Q: The target is the type I restriction enzyme R protein N terminus (HSDR_N) from Cytophagia: MAYSDFTMTELSKKFGLKEKKAHLFSLQAITPLPPSESLVRDLEEAALLPILSEKAKSENMIAPILREVWRKSDRQFHFYSGYSFNISEEDKLVGVCDYLFSTEQSIEIRSIVFCVVEAKNRAIEEGIPQAFAEMYAAQIFNLRNDKPTPIIYGCVTNGYDWLFLKLDHQDAYIDLQRYYSGTNELPILLSILKQIADFYMKKD

The starting nanobody, numbered sequentially along its chain, is: QLQLVESGGGLVQAGGSLRLSCTASGSSQYMGWFRQGPGKEREFVAAILGPLGNTYYADSVKGRFTISRDNAKNTLYLQMNSLKSEDTAVYYCAAEVKGQYYSAVWGKGTRVTVSS

The predicted pose of the binder on its target:
Amino acid sequence: MAYSDFTMTELSKKFGLKEKKAHLFSLQAITPLPPSESLVRDLEEAALLPILSEKAKSENMIAPILREVWRKSDRQFHFYSGYSFNISEEDKLVGVCDYLFSTEQSIEIRSIVFCVVEAKNRAIEEGIPQAFAEMYAAQIFNLRNDKPTPIIYGCVTNGYDWLFLKLDHQDAYIDLQRYYSGTNELPILLSILKQIADFYMKKD
Amino acid sequence: QLQLVESGGGLVQAGGSLRLSCTASGSSQYMGWFRQGPGKEREFVAAILGPLGNTYYADSVKGRFTISRDNAKNTLYLQMNSLKSEDTAVYYCAAEVKGQYYSAVWGKGTRVTVSS
């Protein structure tokens, strides 16, 4: 799978991406966002299930959180799972993406602004090149659809740890802060995800 | 605000060549060419991205058109070879505005007419 085959060195040499580290979200702007009763129930029920596979983890731990973001965005921040995102075979920007978000309420995707990569059996850091490759492909995709979007957000998660990324032109920012889906930490994670949604939805 | 001025359009016979230019008032690493044919929606033609100058083309022009830029002159070029009647359109230069995720700055366009 070509997105998962990239290294940060290859992204730098092929696309000019520059790896940087920064705090992506202001601590003063983080206001905890309580989970809905639906999400609390879904995660409590998931804790009673055997989560033995990547698919089970995606279905029970990751997707419910992403659906909450969709719900909290007044159902305007859509996501698509397991989507074949083939932008350039020559550049190896091809493959199935775990989760892609769009601001458009259409079954025909015309723009992608946020890419979520499942770490699966890898350490979170090992998913970072795949995420930036997908985010770069989103820049190309959006440009081709007359929607130039030089800022794309991303995330690598294993269902528990969530590491956020930002591609700003060719600057590939890795957040210095991780976020977590544990009971006491979930409201902060939801706030971060909502801030990403709001950035593209222009809710100010 | 970044300003873009296209030039080089004109009338050309099918099979011929034409070179478009777009001079920008400042630098941008997100630049591209779009076109709008008669009665059609605007469509992507070609783009050049980033400091390494990676290029991307619409399938309909791949192999015939070449995008390039001269960073010293803040000028974007589109070399159009093997022109066809369906290439008839107003060609627009576009660039991103730094710090804004949805904004493109557009030129006024330059008309290309391909006669058979």
């Amino acid at each position: 799978m070509a997105y998962s085959d990239f290294t940060m060195t290859e992204l730098s040499k092929k696309f000019g991406l520059k790896e940087k580290k920064a705090h992506l979200f202001s601590l003063q702007a983080i206001t905890p966002l309580p989970p809905s009763e639906s999400l609390v129930r879904d995660l409590e029920e998931a804790a009673l299930l055997p989560i033995l596979s990547e698919k089970a983890k995606s279905e029970n731990m990751i997707a419910p959180i992403l659906r909450e973001v969709w719900r909290k965005s007044d159902r305007q921040f859509h996501f698509y799972s397991g989507y074949s995102f083939n932008i350039s075979e020559e550049d190896k920007l091809v493959g199935v993406c775990d989760y892609l978000f769009s601001t458009e309420q259409s079954i025909e995707i015309r723009s992608i602004v946020f890419c979520v990569v499942e770490a699966k059996n890898r350490a979170i850091e090992e998913g970072i090149p795949q995420a930036f490759a997908e985010m770069y492909a989103a820049q190309i995709f959006n440009l081709r659809n007359d929607k130039p979007t030089p800022i794309i957000y991303g995330c690598v998660t294993n269902g528990y740890d969530w590491l956020f990324l930002k591609l700003d032109h060719q600057d590939a920012y890795i957040d210095l802060q991780r976020y977590y889906s544990g009971t006491n930490e979930l409201p902060i994670l939801l706030s971060i995800l909502k801030q990403i949604a709001d950035f593209y939805m222009k809710k100010d | 605000q970044l300003q873009l001025v296209e030039s080089g359009g004109g009338l050309v016979q099918a099979g011929g060549s034409l070179r478009l230019s777009c001079t920008a008032s400042g630098s941008s690493q997100y630049m591209g060419w779009f076109r709008q044919g008669p009665g059609k929606e605007r469509e992507f033609v070609a783009a050049i991205l980033g400091p390494l100058g990676n290029t991307y083309y619409a399938d309909s022009v791949k192999g015939r058109f070449t995008i390039s830029r001269d960073n010293a002159k803040n000028t974007l070029y589109l070399q159009m070879n093997s022109l066809k009647s369906e290439d008839t359109a107003v060609y627009y230069c576009a660039a991103e505005v730094k710090g804004q995720y949805y904004s493109a700055v557009w030129g006024k366009g330059t008309r290309v007419t391909v006669s058979s």

A: All structures and binding effects here are model predictions, so experiments might show something different.

Q: The first variant changes S to G at position 103, in the binder's CDR3 loop, where serine only grazes target P148. Is that bad news for binding?

A: No, good news: predicted binding rises sharply, and this becomes the running best. G103 forms a backbone-to-backbone hydrogen bond with target P148. Glycine's flexibility probably lets the two loops line up.

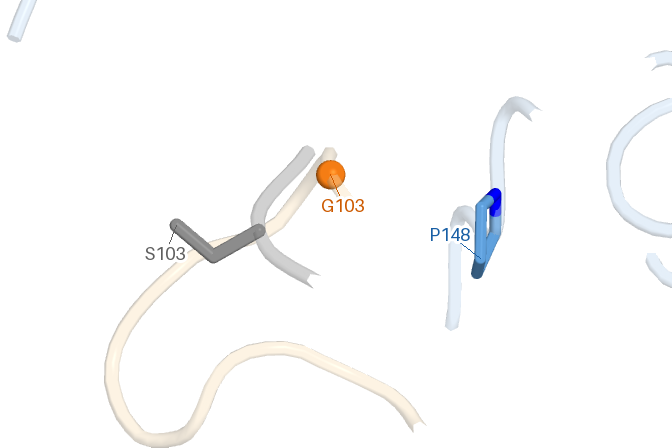
S to G at position 103 beside target P148, with the old side chain gray, the new one orange and target residues blue. These views use one predicted model apiece and draw its polar contacts as dashes; the discussion ignores those that don't recur across predictions.

Q: Binder Y101 rests against target F199 and Y200 and hydrogen-bonds to the latter's backbone. Would Y to R at position 101 be bad news?

A: Neither good nor bad, by prediction, so the running best stands. Arginine keeps both neighbors, bonds to the target's F199 backbone, touches its K202 and forms a salt bridge with its D204. Losses elsewhere, including the salt bridge from binder R42 to target D146, may cancel those gains.

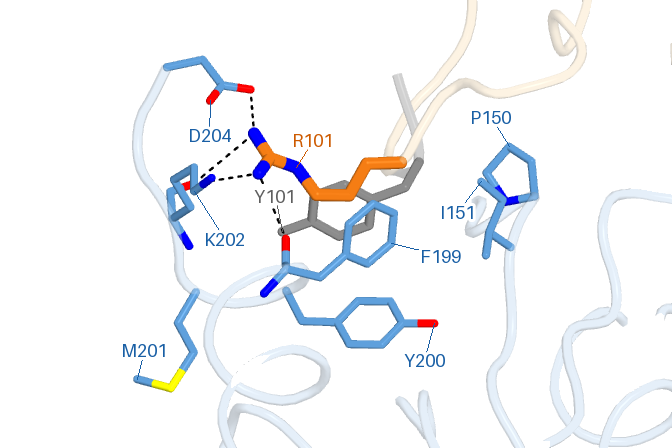
Y to R at position 101, with target F199, Y200, K202 and D204.

Q: Binder Y102 touches and hydrogen-bonds to target K147. Does Y to W at position 102 improve the fit?

A: No, modelled binding is about unchanged, and the substitution is left out. Tryptophan merely brushes target P148 and T149, so its larger ring seems to find little use.

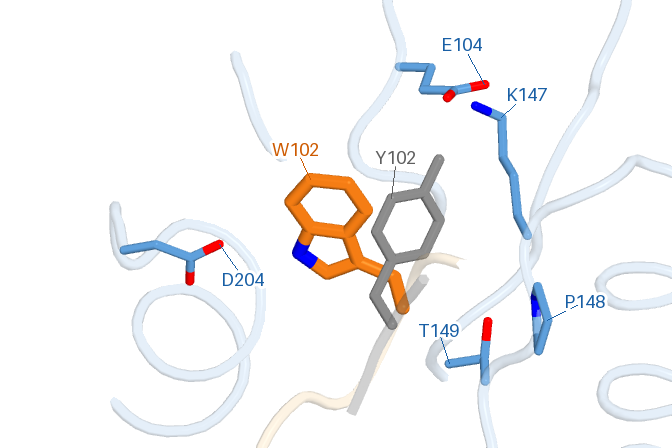
Y to W at position 102, with target K147, P148 and T149.

Q: What does Y to I at position 101 do to binding, given the tyrosine's contacts with target F199 and Y200?

A: It strengthens predicted binding and joins the running best. Isoleucine keeps both aromatic neighbors, while binder Y102 takes over the bond to the target's Y200 backbone and binder G103 loses its hydrogen bond. A compact hydrophobic side chain may suit this helical patch better.

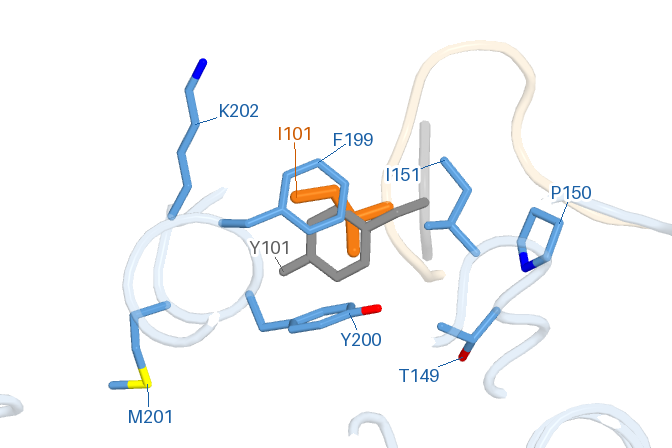
Y to I at position 101, with target P150, F199 and Y200.

Q: In CDR2, binder L52 lies against target F15 and G16. Is L to E at position 52 bad news?

A: Yes, computed binding suffers badly, so leucine stays. There is no reliable pose from which to read new contacts, but a charged group is probably a poor partner for the phenylalanine ring.

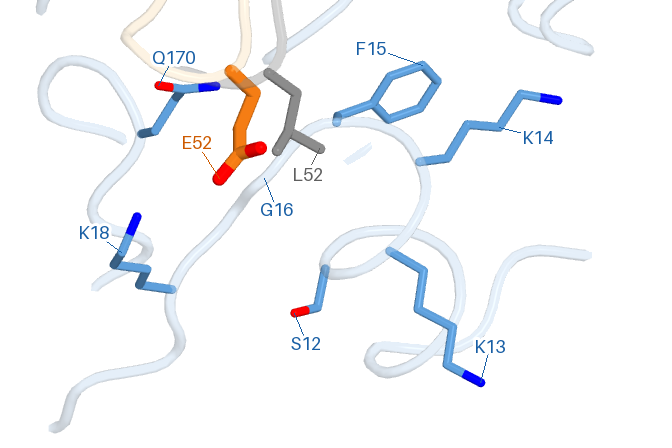
L to E at position 52, with target F15 and G16.

Q: Binder Y102 now touches target T149 and bonds to the target's Y200 backbone. Would Y to S at position 102 be bad news for the nanobody?

A: No, it's good news: predicted binding improves, and serine is carried forward. It keeps the contact with target T149, and the backbone bond between binder G103 and target P148 returns. A smaller side chain may let the loop settle.

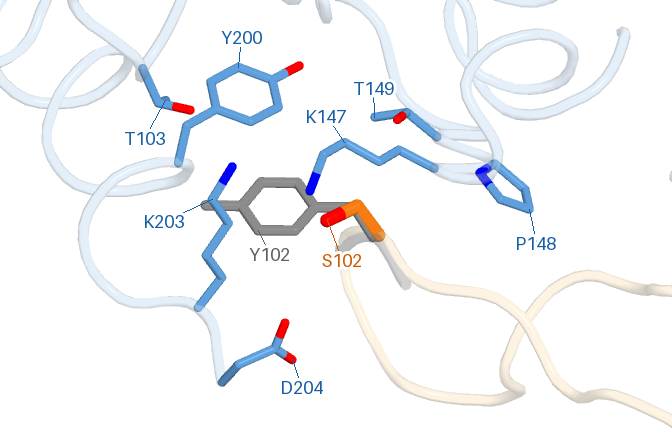
Y to S at position 102, with target P148, T149 and Y200.

Q: In CDR1, binder Y30 sits against target Q139 and H169, hydrogen-bonding to the former and to the latter's backbone. Does Y to Q at position 30 improve complementarity?

A: No, modelled binding is far worse, and tyrosine stays. Glutamine touches target H169 and bonds to target Q170, but loses target Q139, while binder L49 and A104 also lose packing. The ring likely supplies both reach and support for its neighbors.

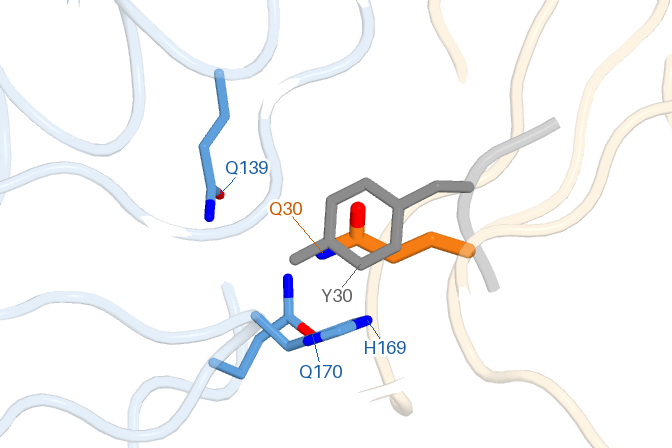
Y to Q at position 30, with target Q139, H169 and Q170.

Q: Binder G50, in CDR2, hardly reaches target Q170. What does G to V at position 50 do to binding?

A: It greatly weakens predicted binding and is dropped. The valine's backbone bonds to target Q170, but binder L49 trades target Q139 and I140 for Y136. The branched side chain may distort a loop that depends on glycine.

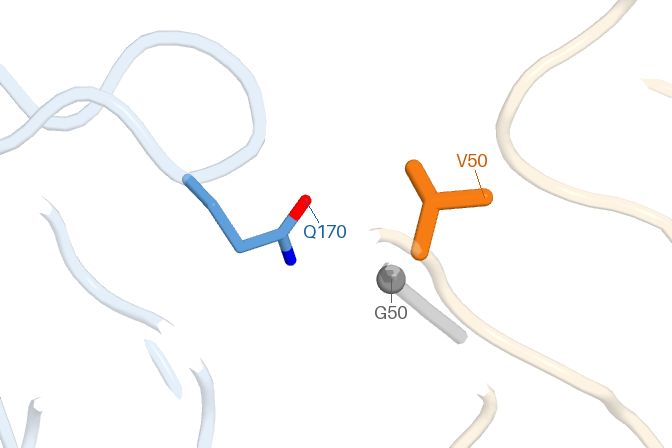
G to V at position 50, beside target Q170.

Q: Near the start of CDR3, binder E96 touches and hydrogen-bonds to target H169. Is E to Y at position 96 bad news?

A: Yes, binding is expected to suffer, so glutamate stays. Tyrosine lies against target P148 and P150 and makes a backbone hydrogen bond to target H169, but binder Y30 loses its hold on target Q139. The added packing apparently cannot replace the original polar contacts.

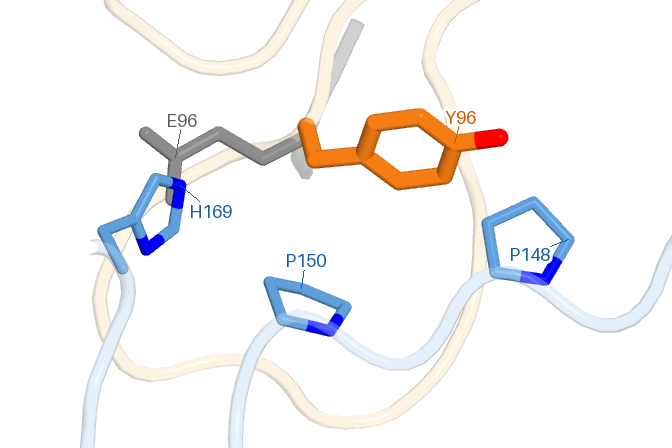
E to Y at position 96, with the old binder laid onto the new pose near target P148, P150 and H169.

Q: Binder L49, in CDR2, nestles against the target helix at Q139, I140 and L143. Would L to E at position 49 be bad news?

A: Yes, very bad news for predicted binding, and leucine is kept. The variant cannot be placed on the target with confidence. Burying a charge against isoleucine and leucine would probably be costly.

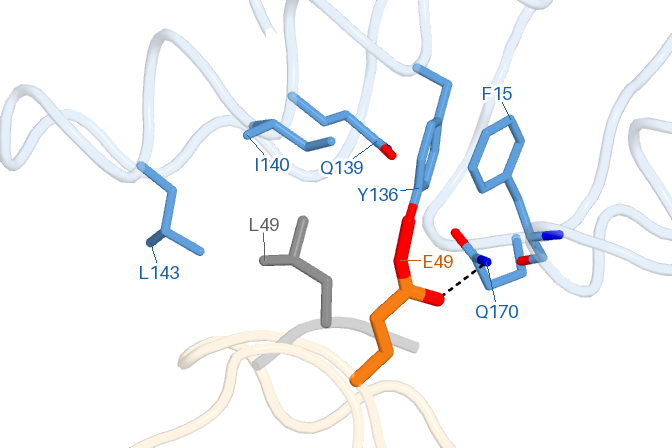
L to E at position 49, with target Q139, I140 and L143.

Q: At the edge of CDR2, binder Y56 contacts target S88, D91 and I140 and hydrogen-bonds to target D91 and Y136. Does Y to K at position 56 improve the fit?

A: No, computed binding falls steeply, and the running best is unchanged. No trustworthy pose emerges. Lysine could in principle pair with the aspartate, but presumably cannot replace a flat ring and its precisely placed hydroxyl.

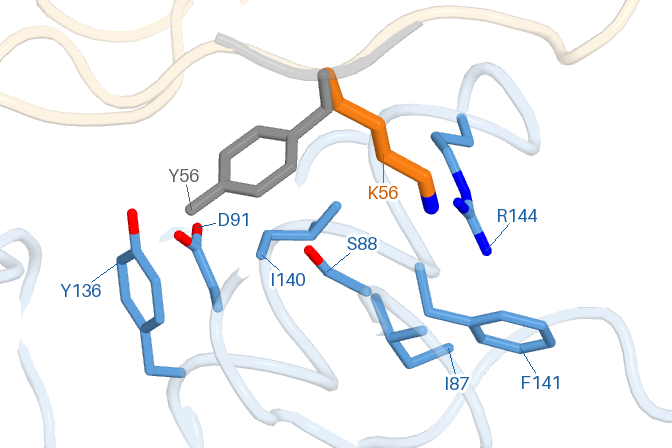
Y to K at position 56, with the variant laid onto the earlier design's pose near target D91, Y136 and I140.

Q: Binder N54, in CDR2, bonds to the backbone of target K14 and touches target F15. What does N to L at position 54 do?

A: It weakens modelled binding severely, so asparagine stays. Leucine still touches target F15, but its side chain cannot hydrogen-bond, and binder L49 and L52 both lose packing. The asparagine's bond may anchor the whole loop.

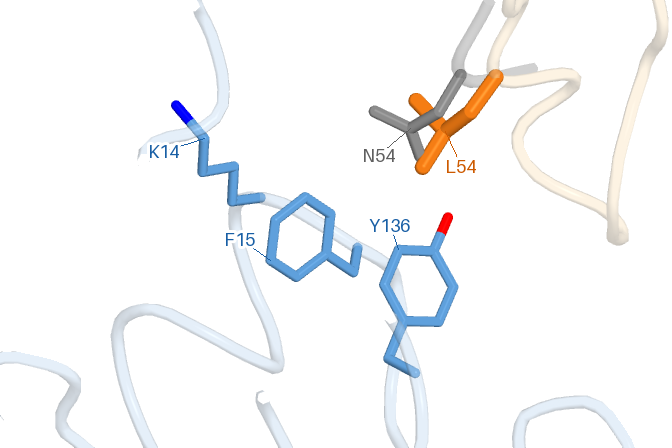
N to L at position 54, with target K14, F15 and Y136.

Q: Is E to P at position 96 bad news, given that the glutamate bonds to target H169?

A: Yes, predicted binding suffers, and proline is set aside. It meets target P148 and P150 instead of H169. Tyrosine reaches the same prolines and also does worse, which suggests that glutamate's polar contact is worth more than this packing.

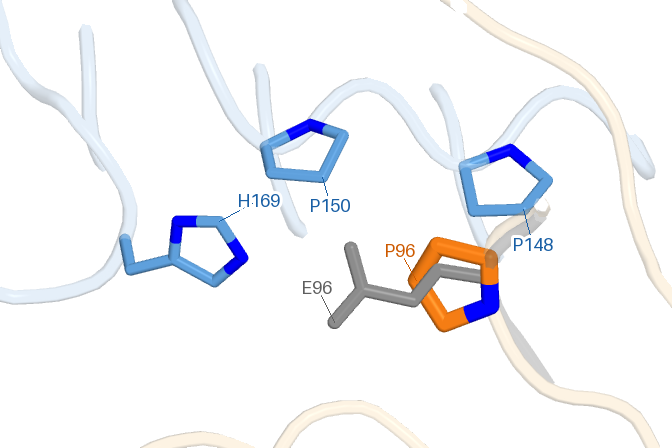
E to P at position 96, with target P148, P150 and H169.

Q: Would Y to H at position 56 be bad news, replacing the tyrosine that links target D91 and Y136?

A: Yes, binding is predicted to be far weaker, so tyrosine remains. Histidine keeps the bond to target Y136 and contact with target I140, but loses target S88 and D91, while binder L49 and P51 lose packing. The shorter side chain probably cannot span the site.

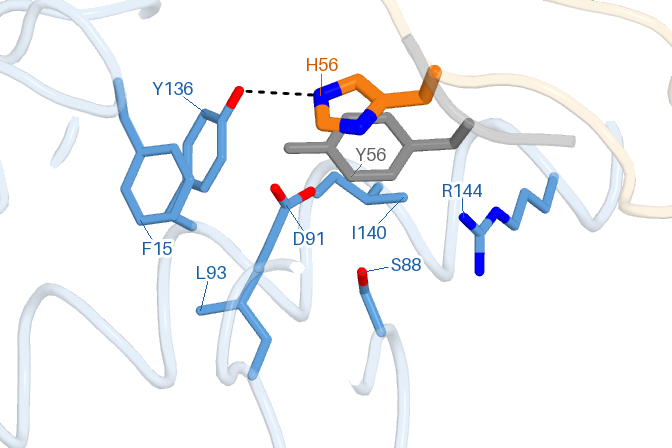
Y to H at position 56, with target S88, D91, Y136 and I140.

Q: Binder P51, in CDR2, leans on target Q170. Does P to A at position 51 improve complementarity?

A: No, computed binding holds about steady, and the running best keeps proline. Alanine makes a backbone hydrogen bond to target Q170, which may offset the lost ring contact.

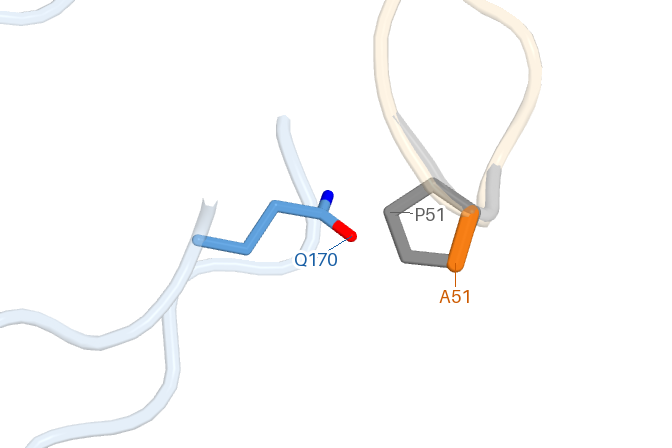
P to A at position 51, beside target Q170.

Q: Which design is best overall?

A: The one combining Y to I at position 101, Y to S at position 102 and S to G at position 103. Its predicted binding is far better than the start's, and its interface is modelled with confidence.

Its sequence is: QLQLVESGGGLVQAGGSLRLSCTASGSSQYMGWFRQGPGKEREFVAAILGPLGNTYYADSVKGRFTISRDNAKNTLYLQMNSLKSEDTAVYYCAAEVKGQISGAVWGKGTRVTVSS

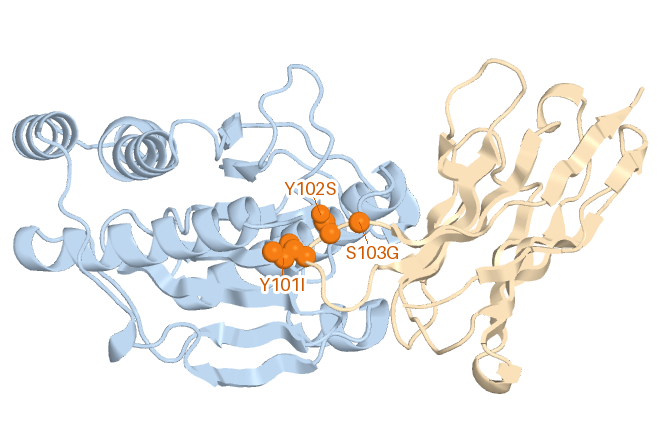
The whole final complex, with the target pale blue, the binder pale orange and side chains that differ from the start as orange spheres.

Q: What does this target want from a binder?

A: In CDR3, the predictions favor a compact hydrophobic residue at 101 against target F199 and Y200, a small residue at 102, and glycine at 103 for backbone pairing with target P148. Arginine at 101 and tryptophan at 102 bring no clear gain.

Elsewhere they favor keeping the binder's leucines, L49 on target I140 and L143 and L52 on target F15, along with glycine at 50. Hydrogen bonds surround this packing: binder Y30 to target Q139, binder N54 to the target's K14 backbone, binder Y56 to target D91 and Y136, and binder E96 to target H169.

The predictions disfavor negative charge at 49 or 52, branched bulk at 50, giving up the tyrosines at 30 and 56, and trading the side-chain hydrogen bonds at 54 or 96 for packing.